The target was a pyrin domain-containing protein from Pelobates.

Target sequence: MARTTRGLILSALEDLLEVDFRRFKNHLNDATIITGFGPIPRGRLENADRMDTANIVYNHFSERNSLIATIITLEAIDQRSLADRLRNEIPANYQADLR

Starting binder sequence: SSEEKAKKLVEKIAKLVEELGEDAIIRVEETFKSEEELLKALKEIIKKFPKFKKSEEFAKKAVKELFKKYPNARVEFLFSFGEGGIFIILLKKQ

This is the structural model for those sequences.
Amino acid sequence: MARTTRGLILSALEDLLEVDFRRFKNHLNDATIITGFGPIPRGRLENADRMDTANIVYNHFSERNSLIATIITLEAIDQRSLADRLRNEIPANYQADLR
Amino acid sequence: SSEEKAKKLVEKIAKLVEELGEDAIIRVEETFKSEEELLKALKEIIKKFPKFKKSEEFAKKAVKELFKKYPNARVEFLFSFGEGGIFIILLKKQ
Repeated sequence: MARTTRGLILSALEDLLEVDFRRFKNHLNDATIITGFGPIPRGRLENADRMDTANIVYNHFSERNSLIATIITLEAIDQRSLADRLRNEIPANYQADLR
Repeated sequence: SSEEKAKKLVEKIAKLVEELGEDAIIRVEETFKSEEELLKALKEIIKKFPKFKKSEEFAKKAVKELFKKYPNARVEFLFSFGEGGIFIILLKKQ
């Protein structure tokens, strides 16, 4: 099991079916706005495999924000189990939902 | 009003940051439904938490483009205090 942020992202992408991995890449550019960070260039993602994509996400955002971006994108493509798995890697005492 | 909603949100976030610490990750489940409402919330948040100031211009641009593309968008915030990120999450269903 990968214990680095980059490794956690890669592990999640490796568990995606090919169709869902393509959906992940599509939503990564489009569905979630992360302020202070510009969009990931579309040309970089078009032919990126799972390892390339994990590296792109990790390097585009700050360390913890790359993990959060991955979690949110997984939720957006209805991959809740994978998103929850990654969320569990963040200590629960740092996280809250405000209603 | 939108301003009152924003100020109440900021007070709630501040209390959670005191409880969770400076590395808090807070997802706001309250839905925002207009450019005006969202921009007022961002303004009050950045006033209270200056660490997000450098994100302000990107956030304003992103909000305007979002509602231009999706006029009926509904969004939530997620705040990453340790690394200063504001996520604007587009909800796909209501």

All structures and binding effects described here were computed, and would need confirming by experiment.

Together, E29Q, L78F and I86K in the binder were predicted to strongly disfavor binding. In the starting design, Glu29 formed a salt bridge with target Arg99, Leu78 lay against target Ile68, and the Ile86 backbone hydrogen-bonded to target Thr35. The mutant could not be placed reliably on the target, so the damage could not be traced to one mutation. The starting design remained the parent sequence.

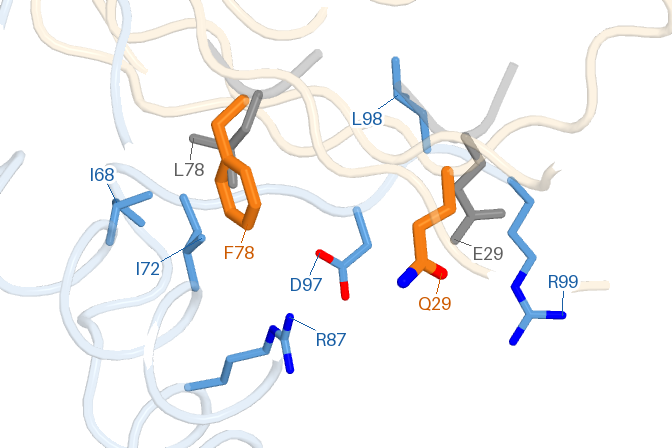
E29Q and L78F, with old side chains in gray, new ones in orange, and target residues including Ile68, Asp97 and Arg99 in blue. These views use one predicted model apiece and draw its polar contacts as dashes; the text goes by what most predictions agree on, which may be fewer bonds.

With I25L in its first strand, the binder was expected to underperform the parent sequence. Leucine kept the packing against target Arg64, Ile68 and Ile90 and the backbone bonds to Tyr94 and Ala96, and also reached Gln95. These contacts did not explain the decline, though β-branched isoleucine may support a strand better.

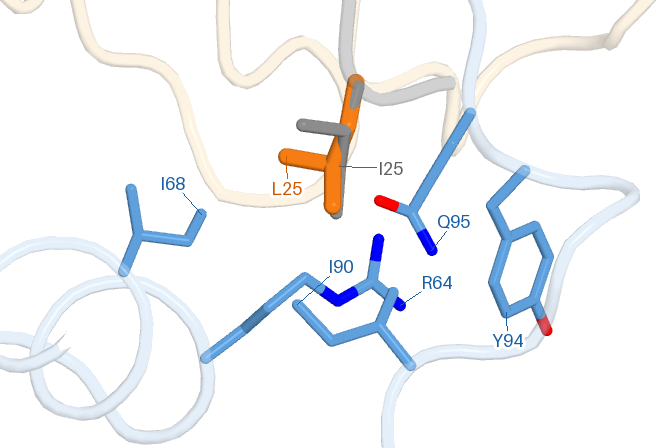
I25L with target Arg64, Ile68, Ile90, Tyr94 and Gln95.

The mutant carrying L20N, E83D and L90V was modelled as probably a much worse binder. Asn20, in the first helix, lost leucine's packing against target Tyr94. The shorter Asp83 still bonded to target Ser62 but no longer to the backbone of Arg64 and Asn65. Binder position 90 made no lasting contact before or after, leaving the other two mutations as likelier causes.

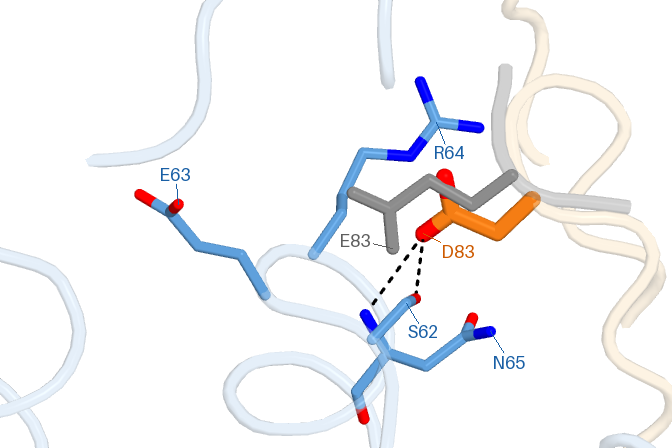
E83D with target Ser62, Glu63, Arg64 and Asn65.

Modelling L16V, E83Y and F87V suggested far poorer binding. Binder Leu16 had rested on target Ala96 and Leu98, Glu83 had supplied hydrogen bonds, and Phe87 had sat among target Ile34, Asn65, Ile68, Ala69 and Ile72. No dependable complex emerged. The small valines may have left hydrophobic surfaces uncovered, but their effect could not be separated from losing the glutamate.

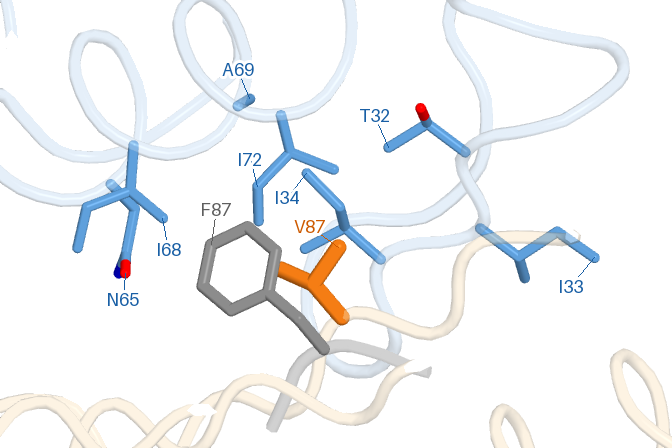
F87V with target Ile34, Asn65, Ile68, Ala69 and Ile72.

L20S, in the binder's first helix, was predicted to strongly disfavor binding. Leucine had packed against target Tyr94, whereas serine only grazed Asn93. Binder Lys12 and Leu16 also lost their hold on target Leu98, and Leu16 on Ala96. As with asparagine earlier, a smaller polar residue seemed a poor substitute for leucine in seating this helix against the target's C-terminal segment.

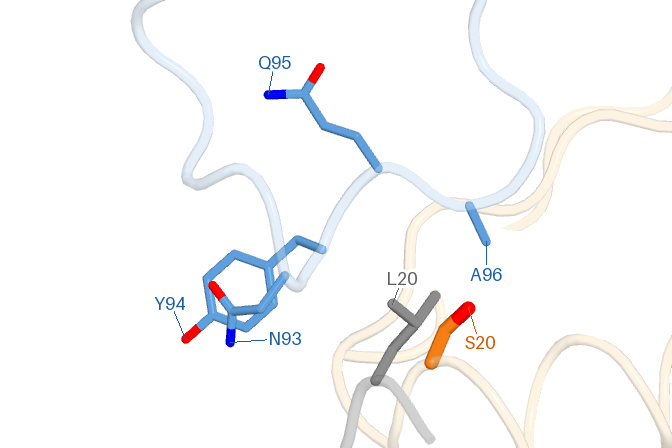
L20S with target Asn93, Tyr94, Gln95 and Ala96.

With E29D, K69E and I86A in place, predicted binding fell far below that of the parent sequence. Asp29 kept the salt bridge to target Arg99 and avoided the like charge of Asp97, while binder position 69 stayed out of steady contact. Ala86, however, lost the backbone bond to target Thr35. Neighboring binder Phe87 bonded there instead and left target Asn65 and Ile68, suggesting that the third strand had shifted at a cost its new contacts did not repay.

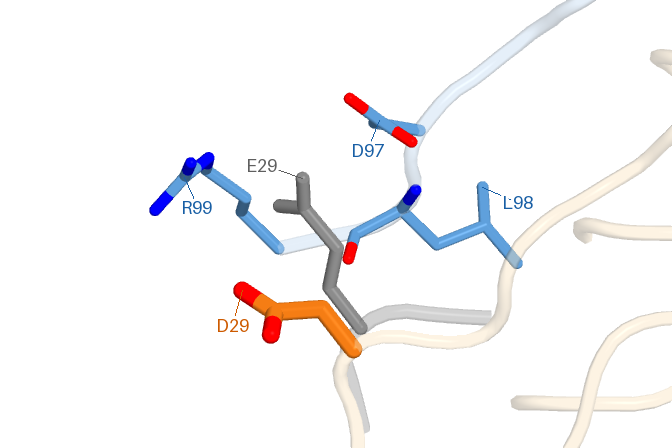
E29D with target Asp97, Leu98 and Arg99.

The I13T mutant was computed to be probably a worse binder. Ile13, in the first helix, had only brushed target Leu98, and threonine made no persistent contact. Yet binder Arg27 and Glu29 lost their backbone bonds to Leu98, so the hydrophobic isoleucine may have supported that strand pairing indirectly.

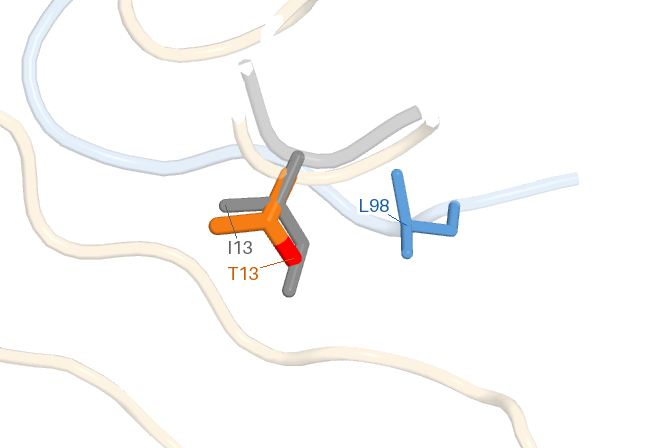
I13T with target Leu98.

Calculations on I25V, L66F and E83Y pointed to much poorer binding. They gave no trustworthy bound arrangement, so the cause stayed open. Valine offered less bulk where Ile25 had met target Ile68 and Ile90, and tyrosine removed the carboxylate that had bonded around target Ser62. Binder Leu66, in the third helix, had made no steady contact.

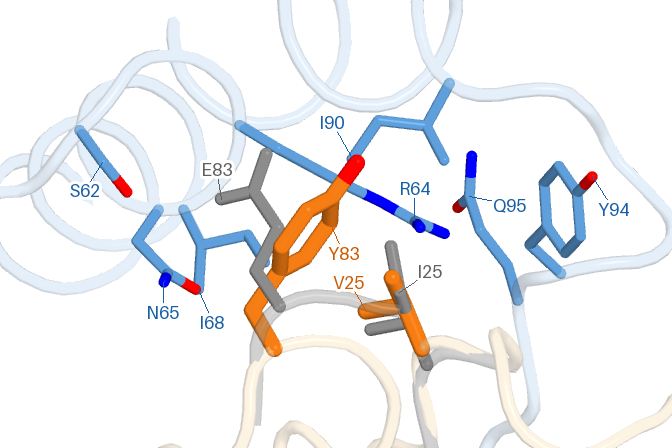
I25V and E83Y with target Ser62, Arg64, Asn65, Ile68 and Ile90.

The combination of F58E, F87Y and L90M was predicted to weigh heavily against binding. Glu58 lost the contact with target Gly36, and Met90 only skimmed target Thr32 and Ile33. Tyr87 kept target Ile34 and reached Phe37, but left Asn65, Ile68, Ala69 and Ile72. Its hydroxyl may have been poorly tolerated in that largely nonpolar site, although this mutation was not tested alone.

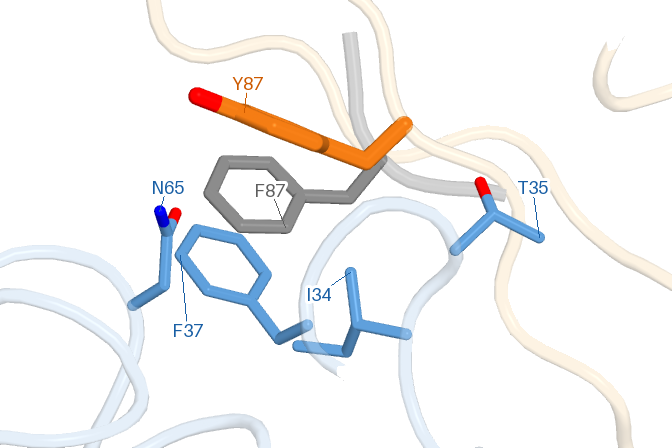
F87Y, with the old binder laid onto the new pose, and target Ile34, Thr35, Phe37 and Asn65.

With I25Y, the binder was expected to fall well short of the parent sequence. Tyrosine kept the strand pairing and added a hydrogen bond to target Asn65, but lost the packing against target Ile90, while binder Asp23 lost its backbone bond to target Arg64. Contacts gained elsewhere did not compensate. Taken with I25L, this suggested a site that suited isoleucine's particular shape.

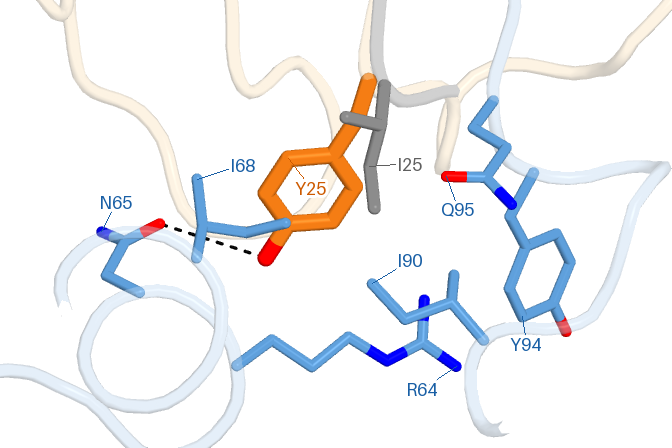
I25Y with target Arg64, Asn65, Ile68 and Ile90.

The mutant combining E29K, S55L and S80N was modelled as probably a better binder. Lys29 gave up the salt bridge to target Arg99, but replaced a negative charge near target Asp97 with a positive side chain that packed against it. Leu55 rested on target Thr35, which serine had hardly reached, and Asn80 kept the hydrogen bond to target Asn65 while adding contact with Ile68. The backbones of binder Ile88 and Leu90 also gained bonds to target Thr32 and Ala31, respectively. Charge relief and fuller packing could both have helped, but no mutation could be credited alone. All three were carried into the new parent sequence.

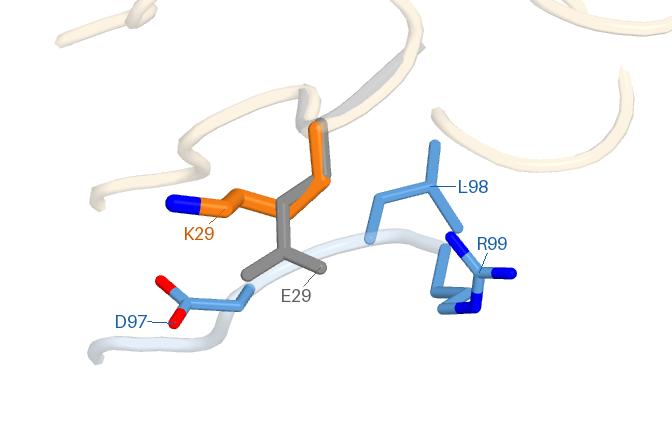
E29K with target Asp97, Leu98 and Arg99.

Modelling G85A, in the binder's third strand, suggested better binding. Glycine had lightly touched target Asn65, and alanine added only slight contact with Ile34 and Thr35. The clearer gains lay elsewhere: binder Phe58 reached target Phe37, and Glu83 gained packing and hydrogen bonding with target Asn65. Replacing flexible glycine may have steadied the strand and the loop before it. G85A joined the parent sequence.

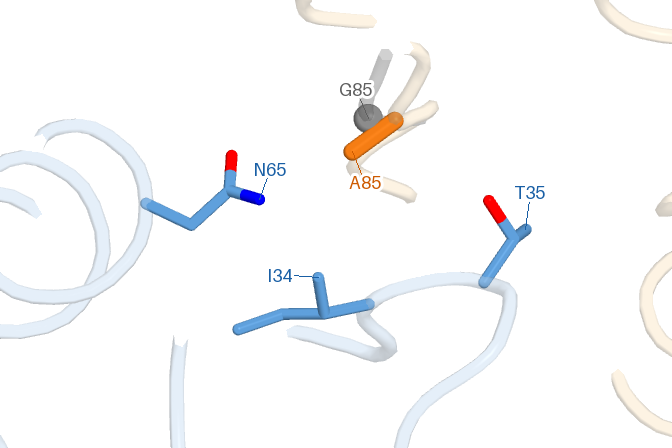
G85A with target Ile34, Thr35 and Asn65.

I88N, in the same strand, was predicted to strongly disfavor binding. Ile88 had bonded through its backbone to target Thr32 and Ile33, and the mutant yielded no credible complex. Asparagine has the same backbone groups, but its polarity and low preference for strands may have unsettled the structure that presented them.

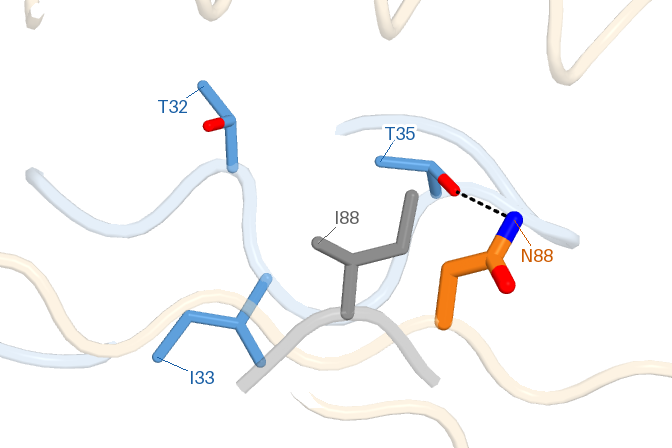
I88N with target Thr32, Ile33 and Thr35.

With I25L, I26V and I89S in place, the binder was computed to trail the parent sequence by a wide margin. The mutated positions kept their partners, so their own contacts explained little, though serine offered target Ile72 less nonpolar surface. Elsewhere, binder Phe58 left target Phe37, and Glu83 lost its packing on target Ser62 and its bond to the Asn65 backbone. I25L had already been unfavorable alone and may have contributed.

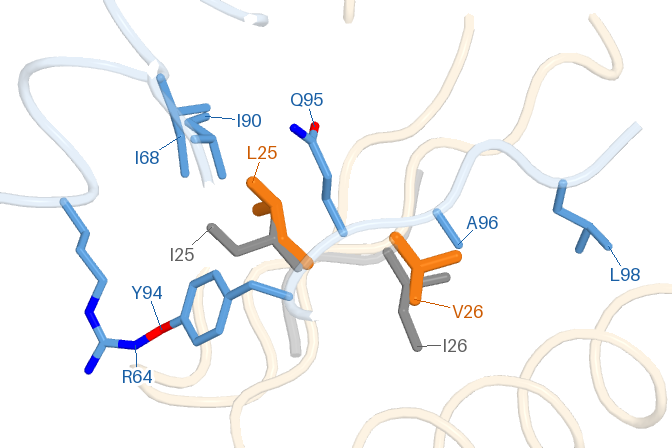
I25L and I26V with target Ile68, Ile90, Gln95, Ala96 and Leu98.

The mutant with I13A, L55M and E83K was probably a much worse binder, by prediction. Met55 preserved the packing on target Thr35, while Ala13 lost a faint contact with target Leu98. Lys83 forfeited glutamate's whole hydrogen-bond network with target Ser62, Arg64 and Asn65. Lysine's side chain cannot accept hydrogen bonds as a carboxylate does, making it a plausible cause, though position 13 had also proved sensitive.

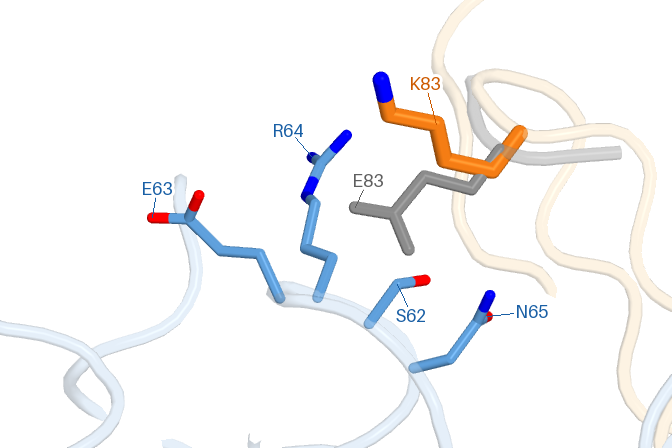
E83K with target Ser62, Glu63, Arg64 and Asn65.

Calculations on F87M indicated far poorer binding. Methionine still touched target Ile34, Asn65 and Ile68 but not Thr32, Ala69 or Ile72, and binder Asn80 and Glu83 lost some packing as well. Hydrophobicity alone seemed insufficient, with the broad, rigid ring better able to span the target's strand and helix.

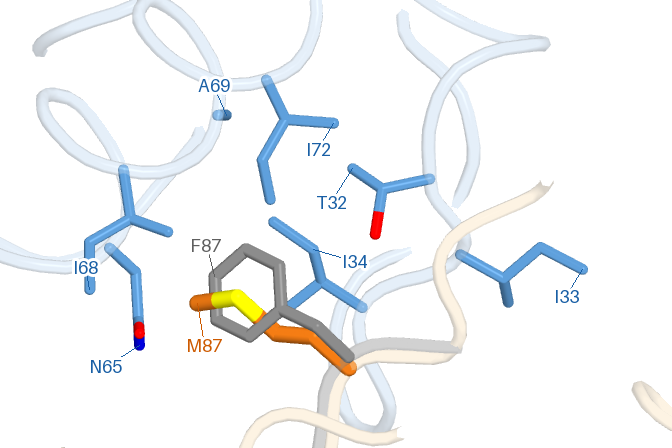
F87M with target Thr32, Ile34, Asn65, Ile68, Ala69 and Ile72.

E83T, in the loop before the binder's third strand, was predicted to disfavor binding. Threonine retained a hydrogen bond and packing with target Asn65, but lost the bonds to Ser62 and the backbone of Arg64 and Asn65. Binder Phe58 and Phe87 also lost contacts. A short, neutral side chain apparently did only part of glutamate's job.

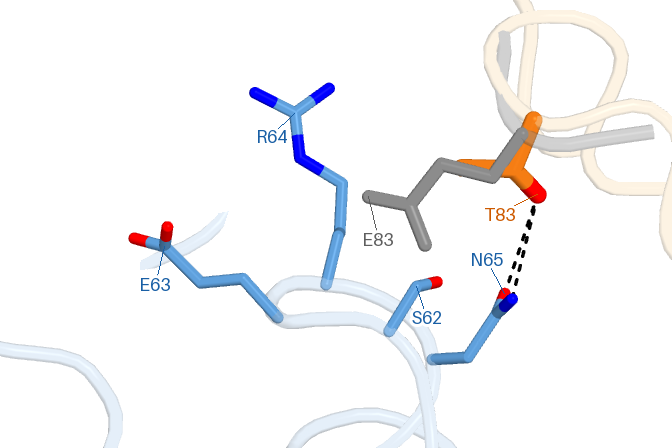
E83T with target Ser62, Glu63, Arg64 and Asn65.

With F87Q in place, the binder was expected to greatly underperform the parent sequence. Glutamine hydrogen-bonded to target Thr32 and touched Ile34 and Ile68, but gave up Asn65, Ala69 and Ile72. Binder Ile25, Ala62 and Asn80 lost packing too. The new polar bond seemed a poor exchange for a buried aromatic ring.

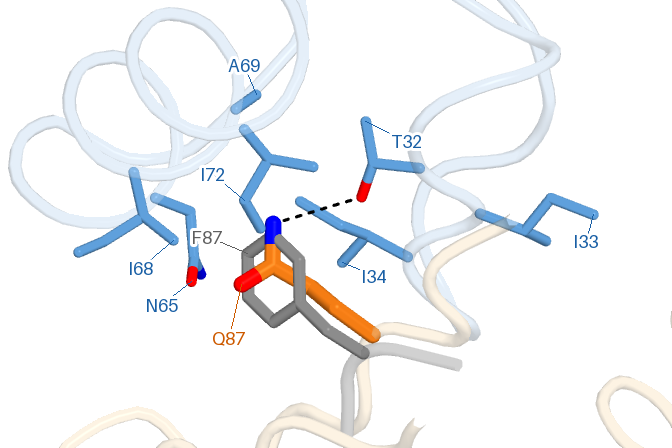
F87Q with target Thr32, Ile34, Asn65, Ile68, Ala69 and Ile72.

The best design overall carried E29K, S55L, S80N and G85A. It was predicted to bind far better than the starting design, with a confidently modelled interface.

Final binder sequence: SSEEKAKKLVEKIAKLVEELGEDAIIRVKETFKSEEELLKALKEIIKKFPKFKKLEEFAKKAVKELFKKYPNARVEFLFNFGEGAIFIILLKKQ

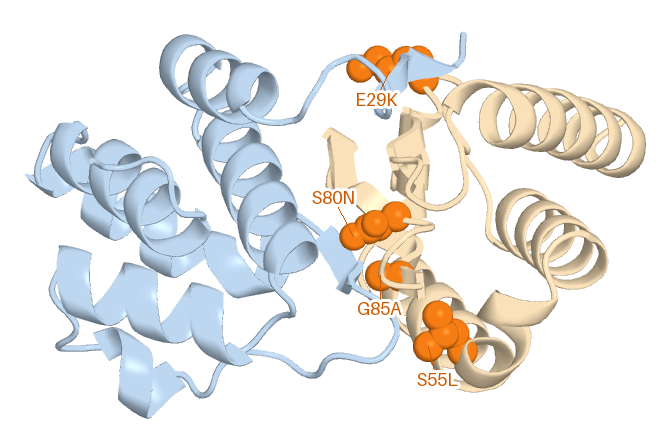
The final complex, with the target in pale blue, the binder in pale orange, and side chains that differ from the start as orange spheres.

The predictions favored a binder that paired its backbone with two stretches of the target. Binder Ile25, Arg27 and Lys29 ran along target Tyr94 to Leu98, with Arg27 also forming a salt bridge to target Glu75. Binder Ile86, Ile88 and Leu90 ran along target Ala31 to Thr35.

Among the side chains, the models preferred phenylalanine at binder position 87, against target Ile34, Ile68, Ala69 and Ile72, and isoleucine at 25, against target Ile68 and Ile90. Position 83 did best with glutamate, whose long acidic side chain reached target Ser62 and the backbone of Arg64 and Asn65. Binder Leu16 and Leu20 covered the target's C-terminal segment, apparently supported by Ile13, while Phe58 covered target Thr35 to Phe37. Alanine was favored over glycine at binder position 85 on its own, whereas Lys29, Leu55 and Asn80 were supported only as a set.

The predictions argued against polar replacements at binder positions 13, 20 and 88, reshaping Ile25, shortening Glu83 or reversing its charge, and replacing Phe87, even with hydrophobic methionine. At positions 25 and 87, a new hydrogen bond did not make up for the hydrophobic packing lost with it.